# Substitutions in a minibinder against a cyanobacterial CIA30 domain protein

The starting design is a 63-residue minibinder with three helices, modelled against an NADH:ubiquinone oxidoreductase intermediate-associated protein 30 (CIA30) domain-containing protein from Cyanobacteriota.

Target sequence: MTTPPPQPAPQIRVIASGAAFNAWSSLNDTIMGGSSRAGCRITDDGLLLEGDVVSEGGGFVSCRSPVFKPPLDLTAYRGLRLSLDGQGRSFKFAVACRDGVLGLTELIPGGLRWVSTVPTQPNGLTVVEIPFAQLKPVVRASPIKLPLRFDSSCITRLQLLHSRFGDDGEANPGYRSGSIQLLIRSIEAF

Starting binder sequence: MSEAEKEAEKLKEDIADAVDEFTKKDKKKRFKYVVKRLKEISKKDPNFDLEKNIKEAEEIIFN

The binder's first helix and the following loop lie across target strands bearing Phe60, Leu161 and the basic residues Arg64, Lys92, Arg113 and Arg157. All three binder helices also reach a short helical stretch of the target that exposes Ile31 and Met32.

All structures and changes in binding described here are computed, not measured. Each candidate is built on and compared with the baseline, the best design up to that point.

Candidate 1. A16K alters a first-helix alanine that rests against target Gly110. The variant's predicted affinity is higher than the baseline's, and the substitution is carried forward. Lys16 touches the same glycine and finds no new partner, so the contacts do not explain the gain.

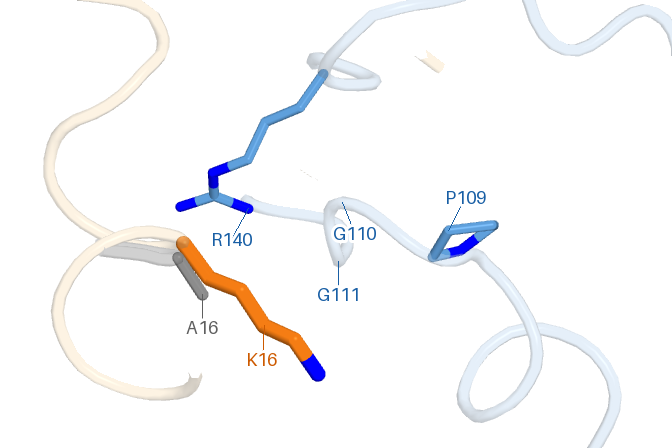
A16K near target Pro109, Gly110 and Arg140, with the old side chain gray, the new one orange and target residues blue. Throughout, dashed lines are the polar contacts of just the one model drawn; only those that persist from model to model count as bonds in the text.

Candidate 2. I15V+R30K+Y33W changes three binder residues around target Met32. Ile15 in the first helix and Arg30 and Tyr33 in the second all touch it, and Arg30 also hydrogen-bonds to the backbone of target Met32, Gly33 and Gly57. The combination renders the binder less potent in the model and is dropped. Val15 and Trp33 keep their predecessors' partners, while Lys30 loses the bond to Gly33. A poorer fit around Met32 is plausible, but no single substitution can be blamed.

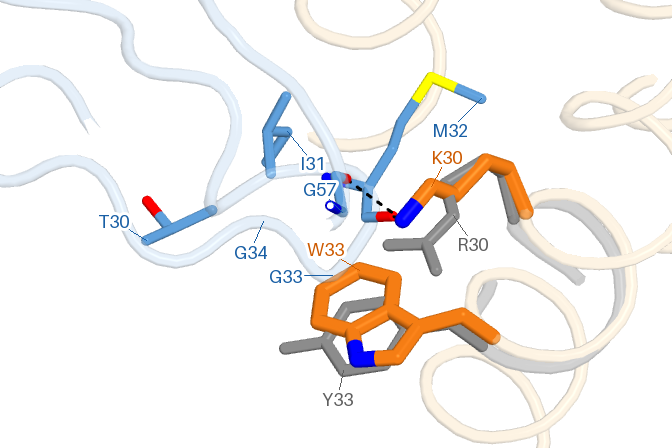
R30K and Y33W beside target Ile31, Met32, Gly33 and Gly57.

Candidate 3. L11Y replaces a first-helix leucine that lies against target Ile31. It is predicted to help binding and joins the baseline. Tyr11 keeps the nonpolar contact and hydrogen-bonds to the Ile31 backbone, while binder Arg37 gives up its own bond there. The likely advantage is that one side chain now both covers Ile31 and satisfies its backbone.

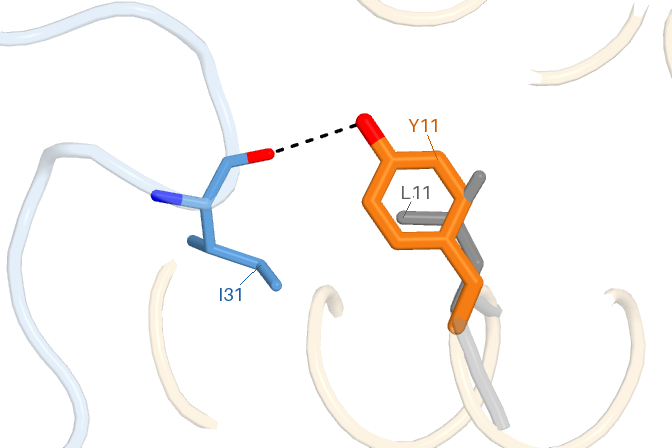
L11Y next to target Ile31.

Candidate 4. K16H+D20M+Y33I involves binder Lys16, beside target Gly110, and Tyr33, against target Met32 and Gly33. It also replaces Asp20 in the loop, which forms a salt bridge with target Arg113 and bonds to the backbone of Arg140 and Ala141. The set seems to diminish computed affinity sharply and is not kept. His16 and Ile33 retain the same neighbors, whereas Met20 trades its polar bonds for nonpolar contact with target Val115, Val138 and Ala141. That trade may contribute, although its effect is not isolated.

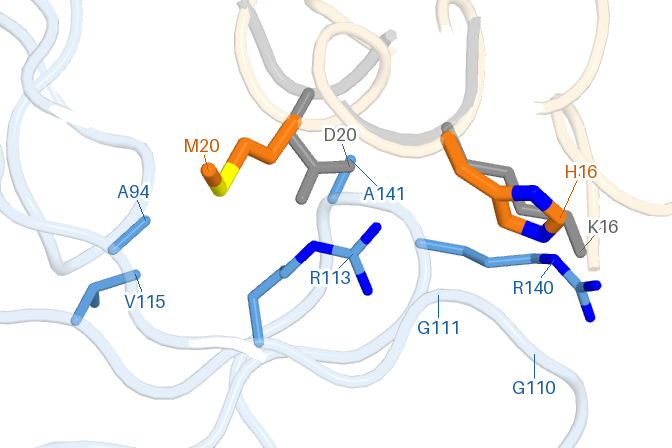
D20M and K16H among target Gly110, Arg113, Val115, Arg140 and Ala141.

Candidate 5. D26E+R30G+K39E falls entirely in the binder's second helix. Asp26 pairs with target Arg164, Arg30 bonds to the backbone of target Met32 and Gly33, and Lys39 makes no lasting contact. Predicted affinity exceeds the baseline's, and all three substitutions are retained. Glu26 keeps the salt bridge and reaches target Gly57, Gly30 only grazes Met32, and Glu39 stays off the interface. Binder Asp20 gains a salt bridge to target Arg140, and the Glu21 backbone bonds to Arg164. A more negative binder may suit this arginine-rich surface, but the credit belongs to the set.

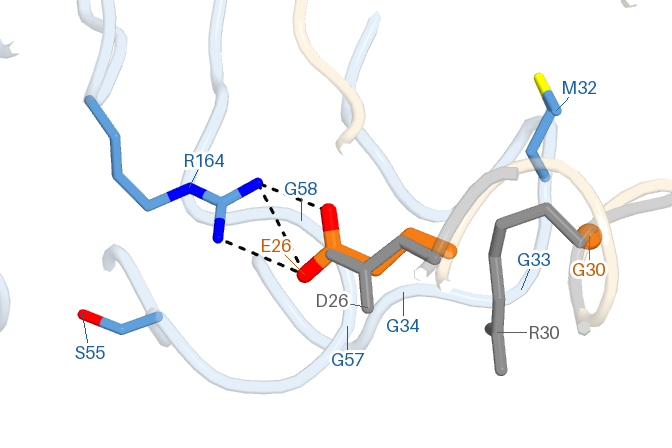
D26E and R30G near target Met32, Gly33, Gly57 and Arg164.

Candidate 6. I15Q+E26D+I61V alters binder Ile15 and third-helix Ile61, both against target Met32, and shortens Glu26, the partner of target Arg164. The set renders the binder far less potent by prediction and is discarded. The model cannot place the variant reliably, so its contacts are unknown. A polar glutamine and a smaller valine may cover the methionine poorly. Aspartate at 26 is a less obvious cause, since earlier baselines carry it.

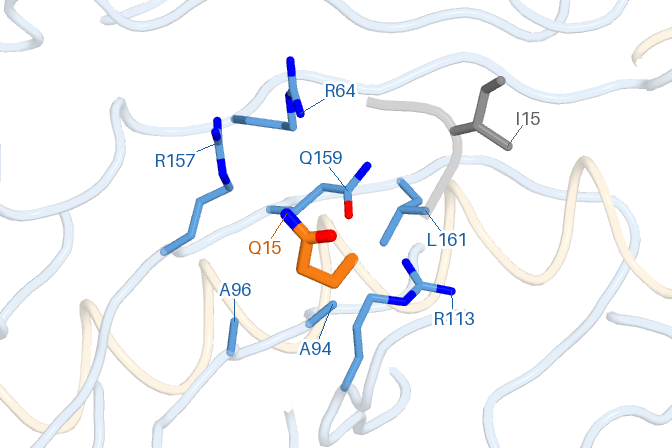
I15Q, with the variant laid onto the earlier design's pose, near target Arg64, Arg113, Arg157 and Gln159.

Candidate 7. In D20L+F22W+Y33M, binder Asp20 starts out paired with target Arg113 and Arg140. Its loop neighbor Phe22 sits against target Asp29, Met32 and Gly58, and binder Tyr33 covers target Ile31 through Gly33. The combination is expected to hurt binding severely and is rejected. No dependable binding geometry emerges. Tryptophan may be too bulky for the space Phe22 fills, though the other changes could also matter.

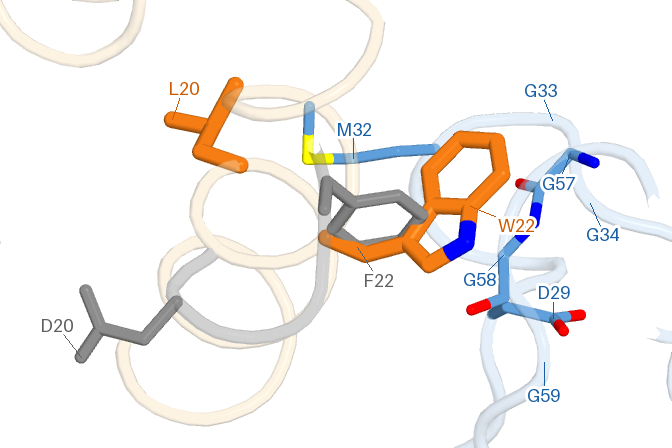
F22W and D20L, with the variant laid onto the earlier design's pose, near target Asp29, Met32 and Gly58.

Candidate 8. D20Y alone replaces the loop aspartate that pairs with target Arg113 and Arg140 and touches Val138. It seems to leave predicted affinity about intact, so the baseline stands. Tyr20 lies against both arginines and Ala141, and the backbone bond from binder Asp17 to Arg113 disappears. Contact between the ring and the arginines may offset the lost charge pairing.

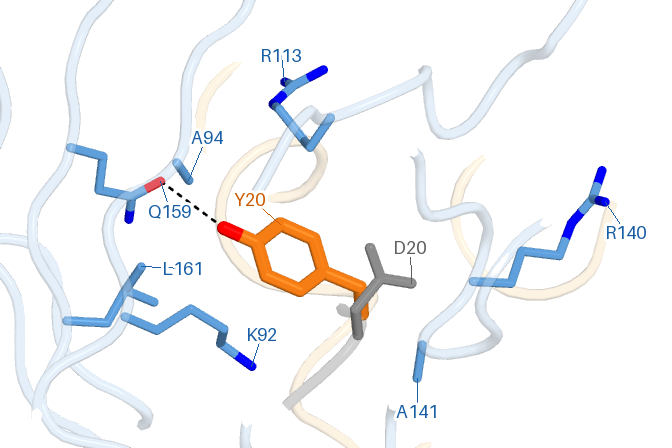
D20Y among target Arg113, Arg140 and Ala141.

Candidate 9. D17N removes the charge from a first-helix aspartate that forms salt bridges with target Arg64 and Arg157 and bonds through its backbone to Arg113 and Gln159. The variant's modelled affinity is far below the baseline's, and it is set aside. Its position on the target becomes uncertain. Because asparagine is almost the same size as aspartate, the missing negative charge is the probable cause.

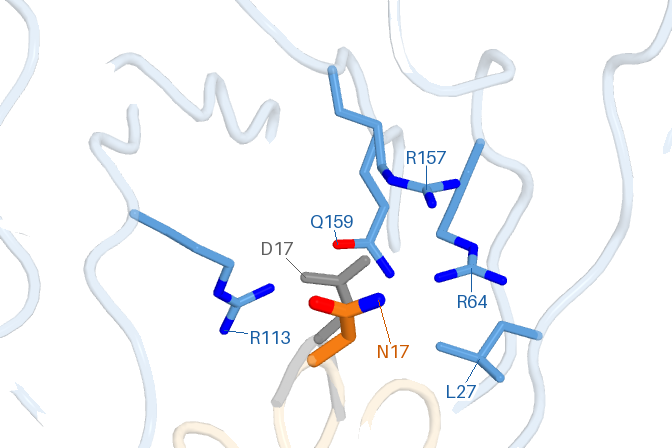
D17N, with the variant laid onto the earlier design's pose, near target Arg64, Arg113, Arg157 and Gln159.

Candidate 10. D20N makes the same exchange at binder Asp20, the partner of target Arg113 and Arg140. It renders the binder neither clearly more nor less potent in the model and is not adopted. Asn20 touches Arg140 without a salt bridge, and the Asp17 backbone again loses its bond to Arg113. Together with D20Y, this suggests that charge here is dispensable, so its removal is unlikely by itself to explain candidates 4 and 7.

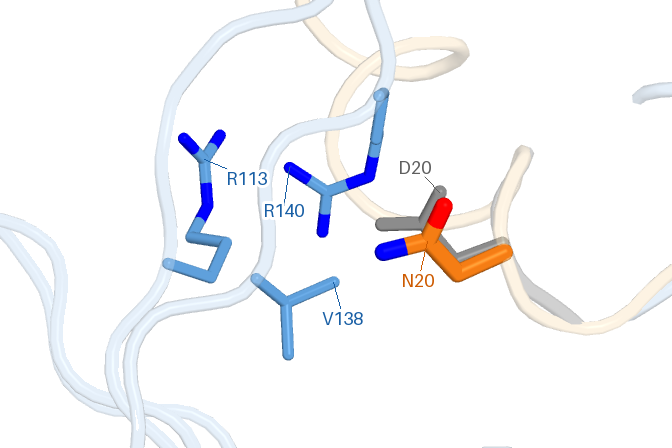
D20N beside target Arg113, Val138 and Arg140.

Candidate 11. D14A+K16M+K27E changes first-helix Asp14, which pairs with target Arg64 and touches target Leu27 and Ile31. It also replaces binder Lys16, beside target Gly110, and second-helix Lys27, which only brushes Met32. The set is predicted to hurt binding badly and goes no further. The model finds no trustworthy placement. Losing Asp14 is the leading suspect because it has the most substantial contacts, but this remains an inference.

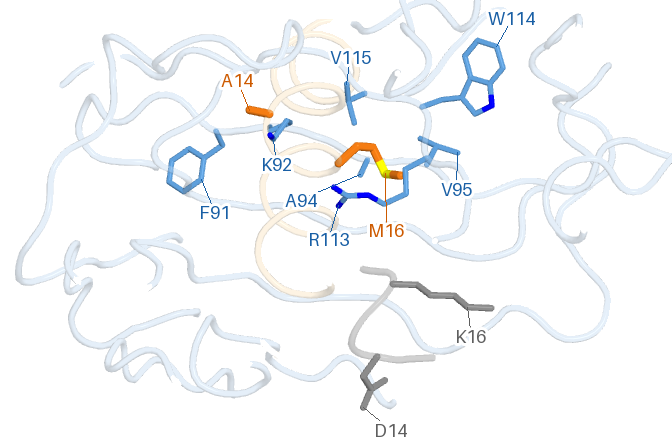
K16M and D14A, with the variant laid onto the earlier design's pose, near target Lys92, Arg113 and Val115.

Candidate 12. E21D shortens a loop glutamate that lies against target Phe60 and Leu161, pairs with Lys92 and Arg113, and hydrogen-bonds to Ser163. It seems to leave computed affinity essentially unchanged, and Glu21 stays. Asp21 loses touch with Leu161 but preserves the polar interactions, and binder Glu26 gains a bond to the target Gly58 backbone. The site apparently accepts a carboxylate on either length of side chain.

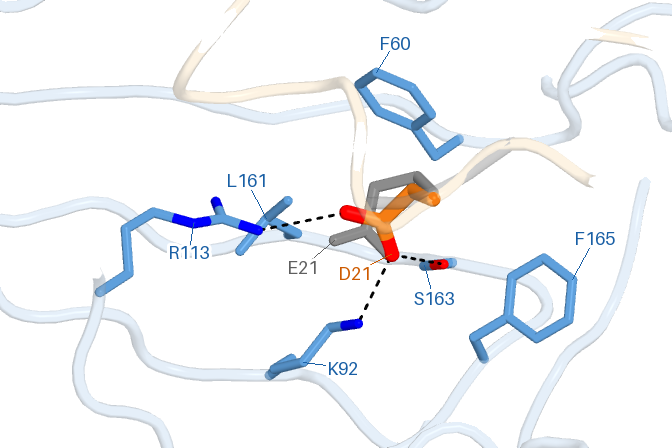
E21D among target Phe60, Lys92, Arg113, Leu161 and Ser163.

Candidate 13. Y11W enlarges the binder tyrosine that covers target Ile31 and bonds to its backbone. Predicted affinity is far lower than the baseline's, so Tyr11 remains. The variant cannot be positioned with confidence. The indole is bulkier and has no hydroxyl, so it probably cannot reproduce the tyrosine's fit.

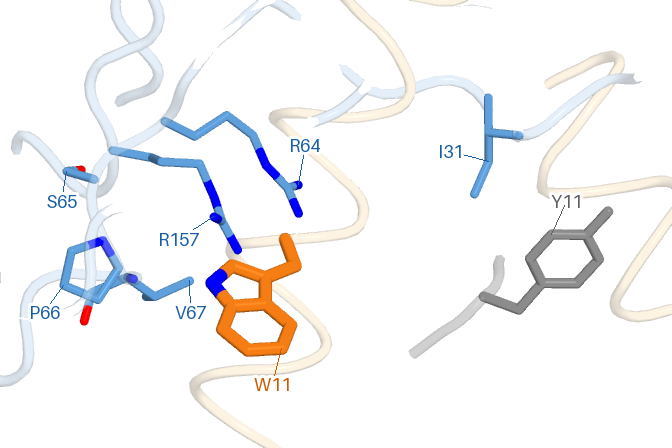
Y11W, with the variant laid onto the earlier design's pose, near target Ile31, Arg64 and Pro66.

Candidate 14. Y33L replaces the second-helix tyrosine that spans target Ile31, Met32 and Gly33. The binder's modelled potency is about the same, and the baseline is unchanged. Leu33 touches only Met32, and its neighbors adjust: binder Ile15 moves from Met32 to Ile31, and Arg37 takes over the Ile31 backbone bond from Tyr11. These adjustments may compensate for the smaller side chain.

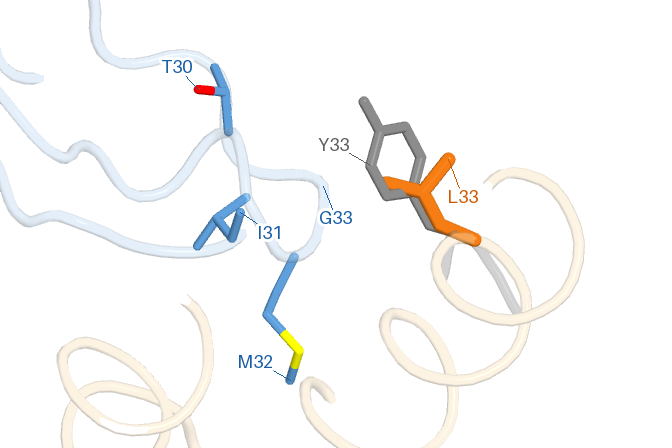
Y33L beside target Ile31, Met32 and Gly33.

Candidate 15. Y11F deletes only the hydroxyl from binder Tyr11, the residue bonded to the backbone of target Ile31. It is predicted to hurt binding greatly and is not kept. The binder shifts, Phe11 has no persistent partner, and binder Ile15 leaves target Met32. Since leucine holds this site in the starting design, a hydroxyl is not an absolute requirement. Rather, an aromatic ring seems to be accommodated only when the hydroxyl comes with it.

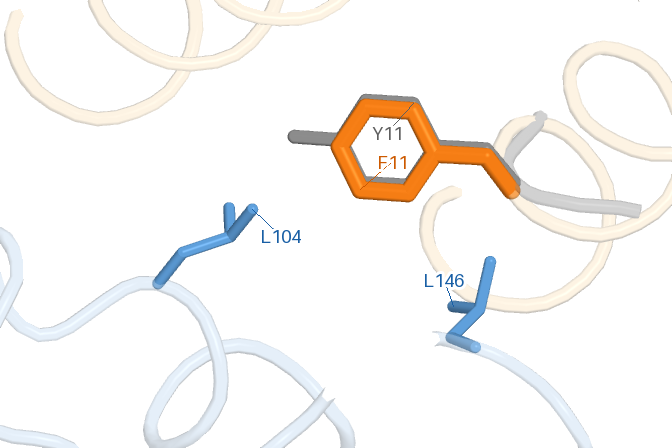
Y11F, with the old binder laid onto the new pose, near target Leu104 and Leu146.

Candidate 16. D17S puts a small, neutral side chain in place of the binder aspartate that bridges target Arg64 and Arg157. It seems to diminish modelled affinity steeply and is dropped. Ser17 makes no sustained contact with the target. As with asparagine, polarity without charge appears insufficient between these arginines.

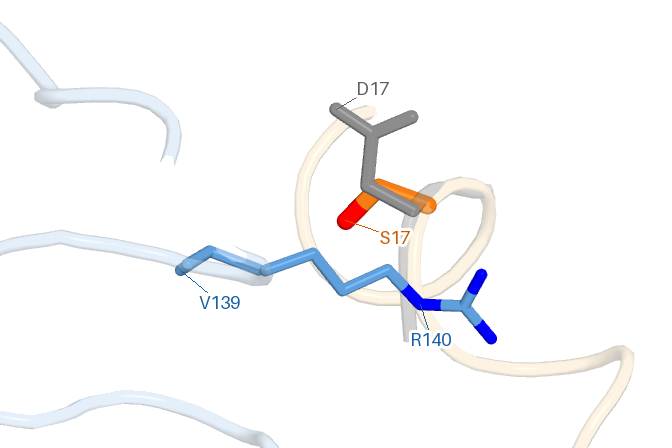
D17S, with the old binder laid onto the new pose, near target Val139 and Arg140.

Candidate 17. D17L+I60M+I61L replaces the same arginine-bound aspartate and two third-helix residues: Ile60, which skims target Pro109 and Gly110, and Ile61, which touches target Met32. Predicted affinity is lower than the baseline's, and the set is rejected. Leu17 loses the salt bridges but keeps its backbone bonds and lies against target Leu27 and Arg157. Met60 settles against Pro109 and Gly110, and Leu61 stays on Met32. The added nonpolar contact may explain why the drop is milder than for D17N or D17S, though its source is not isolated.

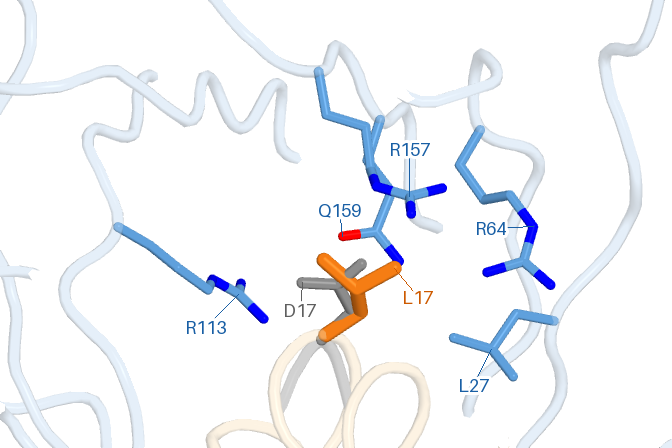
D17L among target Leu27, Arg64, Arg113, Arg157 and Gln159.

Candidate 18. E59R reverses the charge of a third-helix glutamate that has only glancing contact with target Pro109. It leaves the binder about equally potent by prediction and is not adopted. Arg59 makes fuller contact with Pro109, while binder Lys27 comes close to the like-charged target Arg140. These effects may cancel, or this peripheral position may simply matter little.

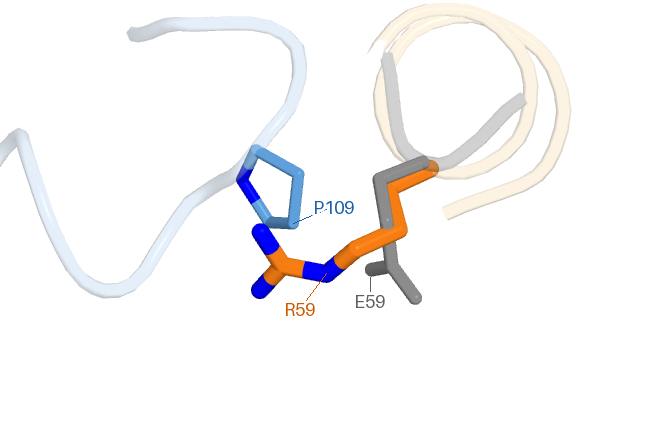
E59R next to target Pro109.

The best design overall is candidate 5, which carries L11Y+A16K+D26E+R30G+K39E. Its interface is modelled with confidence, and its predicted binding is far better than that of the starting design.

Final binder sequence: MSEAEKEAEKYKEDIKDAVDEFTKKEKKKGFKYVVKRLEEISKKDPNFDLEKNIKEAEEIIFN

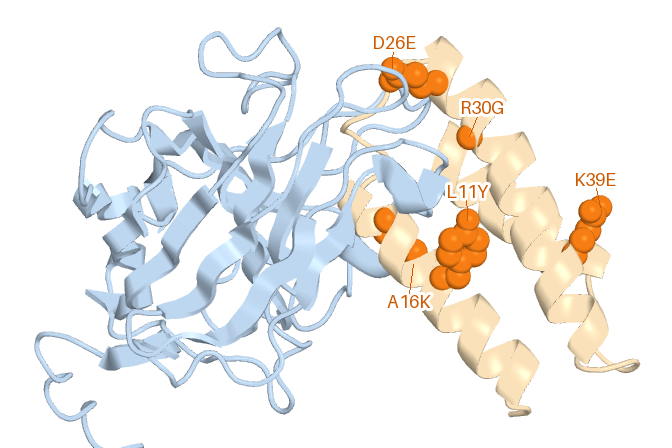
The whole final complex, with the target pale blue, the binder pale orange and the side chains that differ from the start as orange spheres.

The predictions favor a binder that meets the target's basic residues with well-placed carboxylates. The clearest case is binder Asp17, between target Arg64 and Arg157. Binder position 21 accepts glutamate or aspartate against target Lys92 and Arg113. Asp14 and Glu26 pair with target Arg64 and Arg164, although neither is tested alone.

The predictions also favor close nonpolar cover over target Ile31 and Met32. Tyrosine is the preferred residue at binder position 11, where it adds a backbone hydrogen bond. Binder Ile15, Phe22, Tyr33 and Ile61 surround Met32, and leucine serves about as well at 33. Lysine is preferred to alanine at 16, for reasons the contacts do not reveal. Positions 20 and 59 tolerate the single changes tried, and binder Arg30 can give way to glycine alongside D26E and K39E.

The substitutions to avoid, according to the model, are neutral residues at binder position 17 and phenylalanine or tryptophan at 11. Removing the charge at 14, making 15 polar or enlarging 22 also warrants caution, though that evidence comes only from combined substitutions.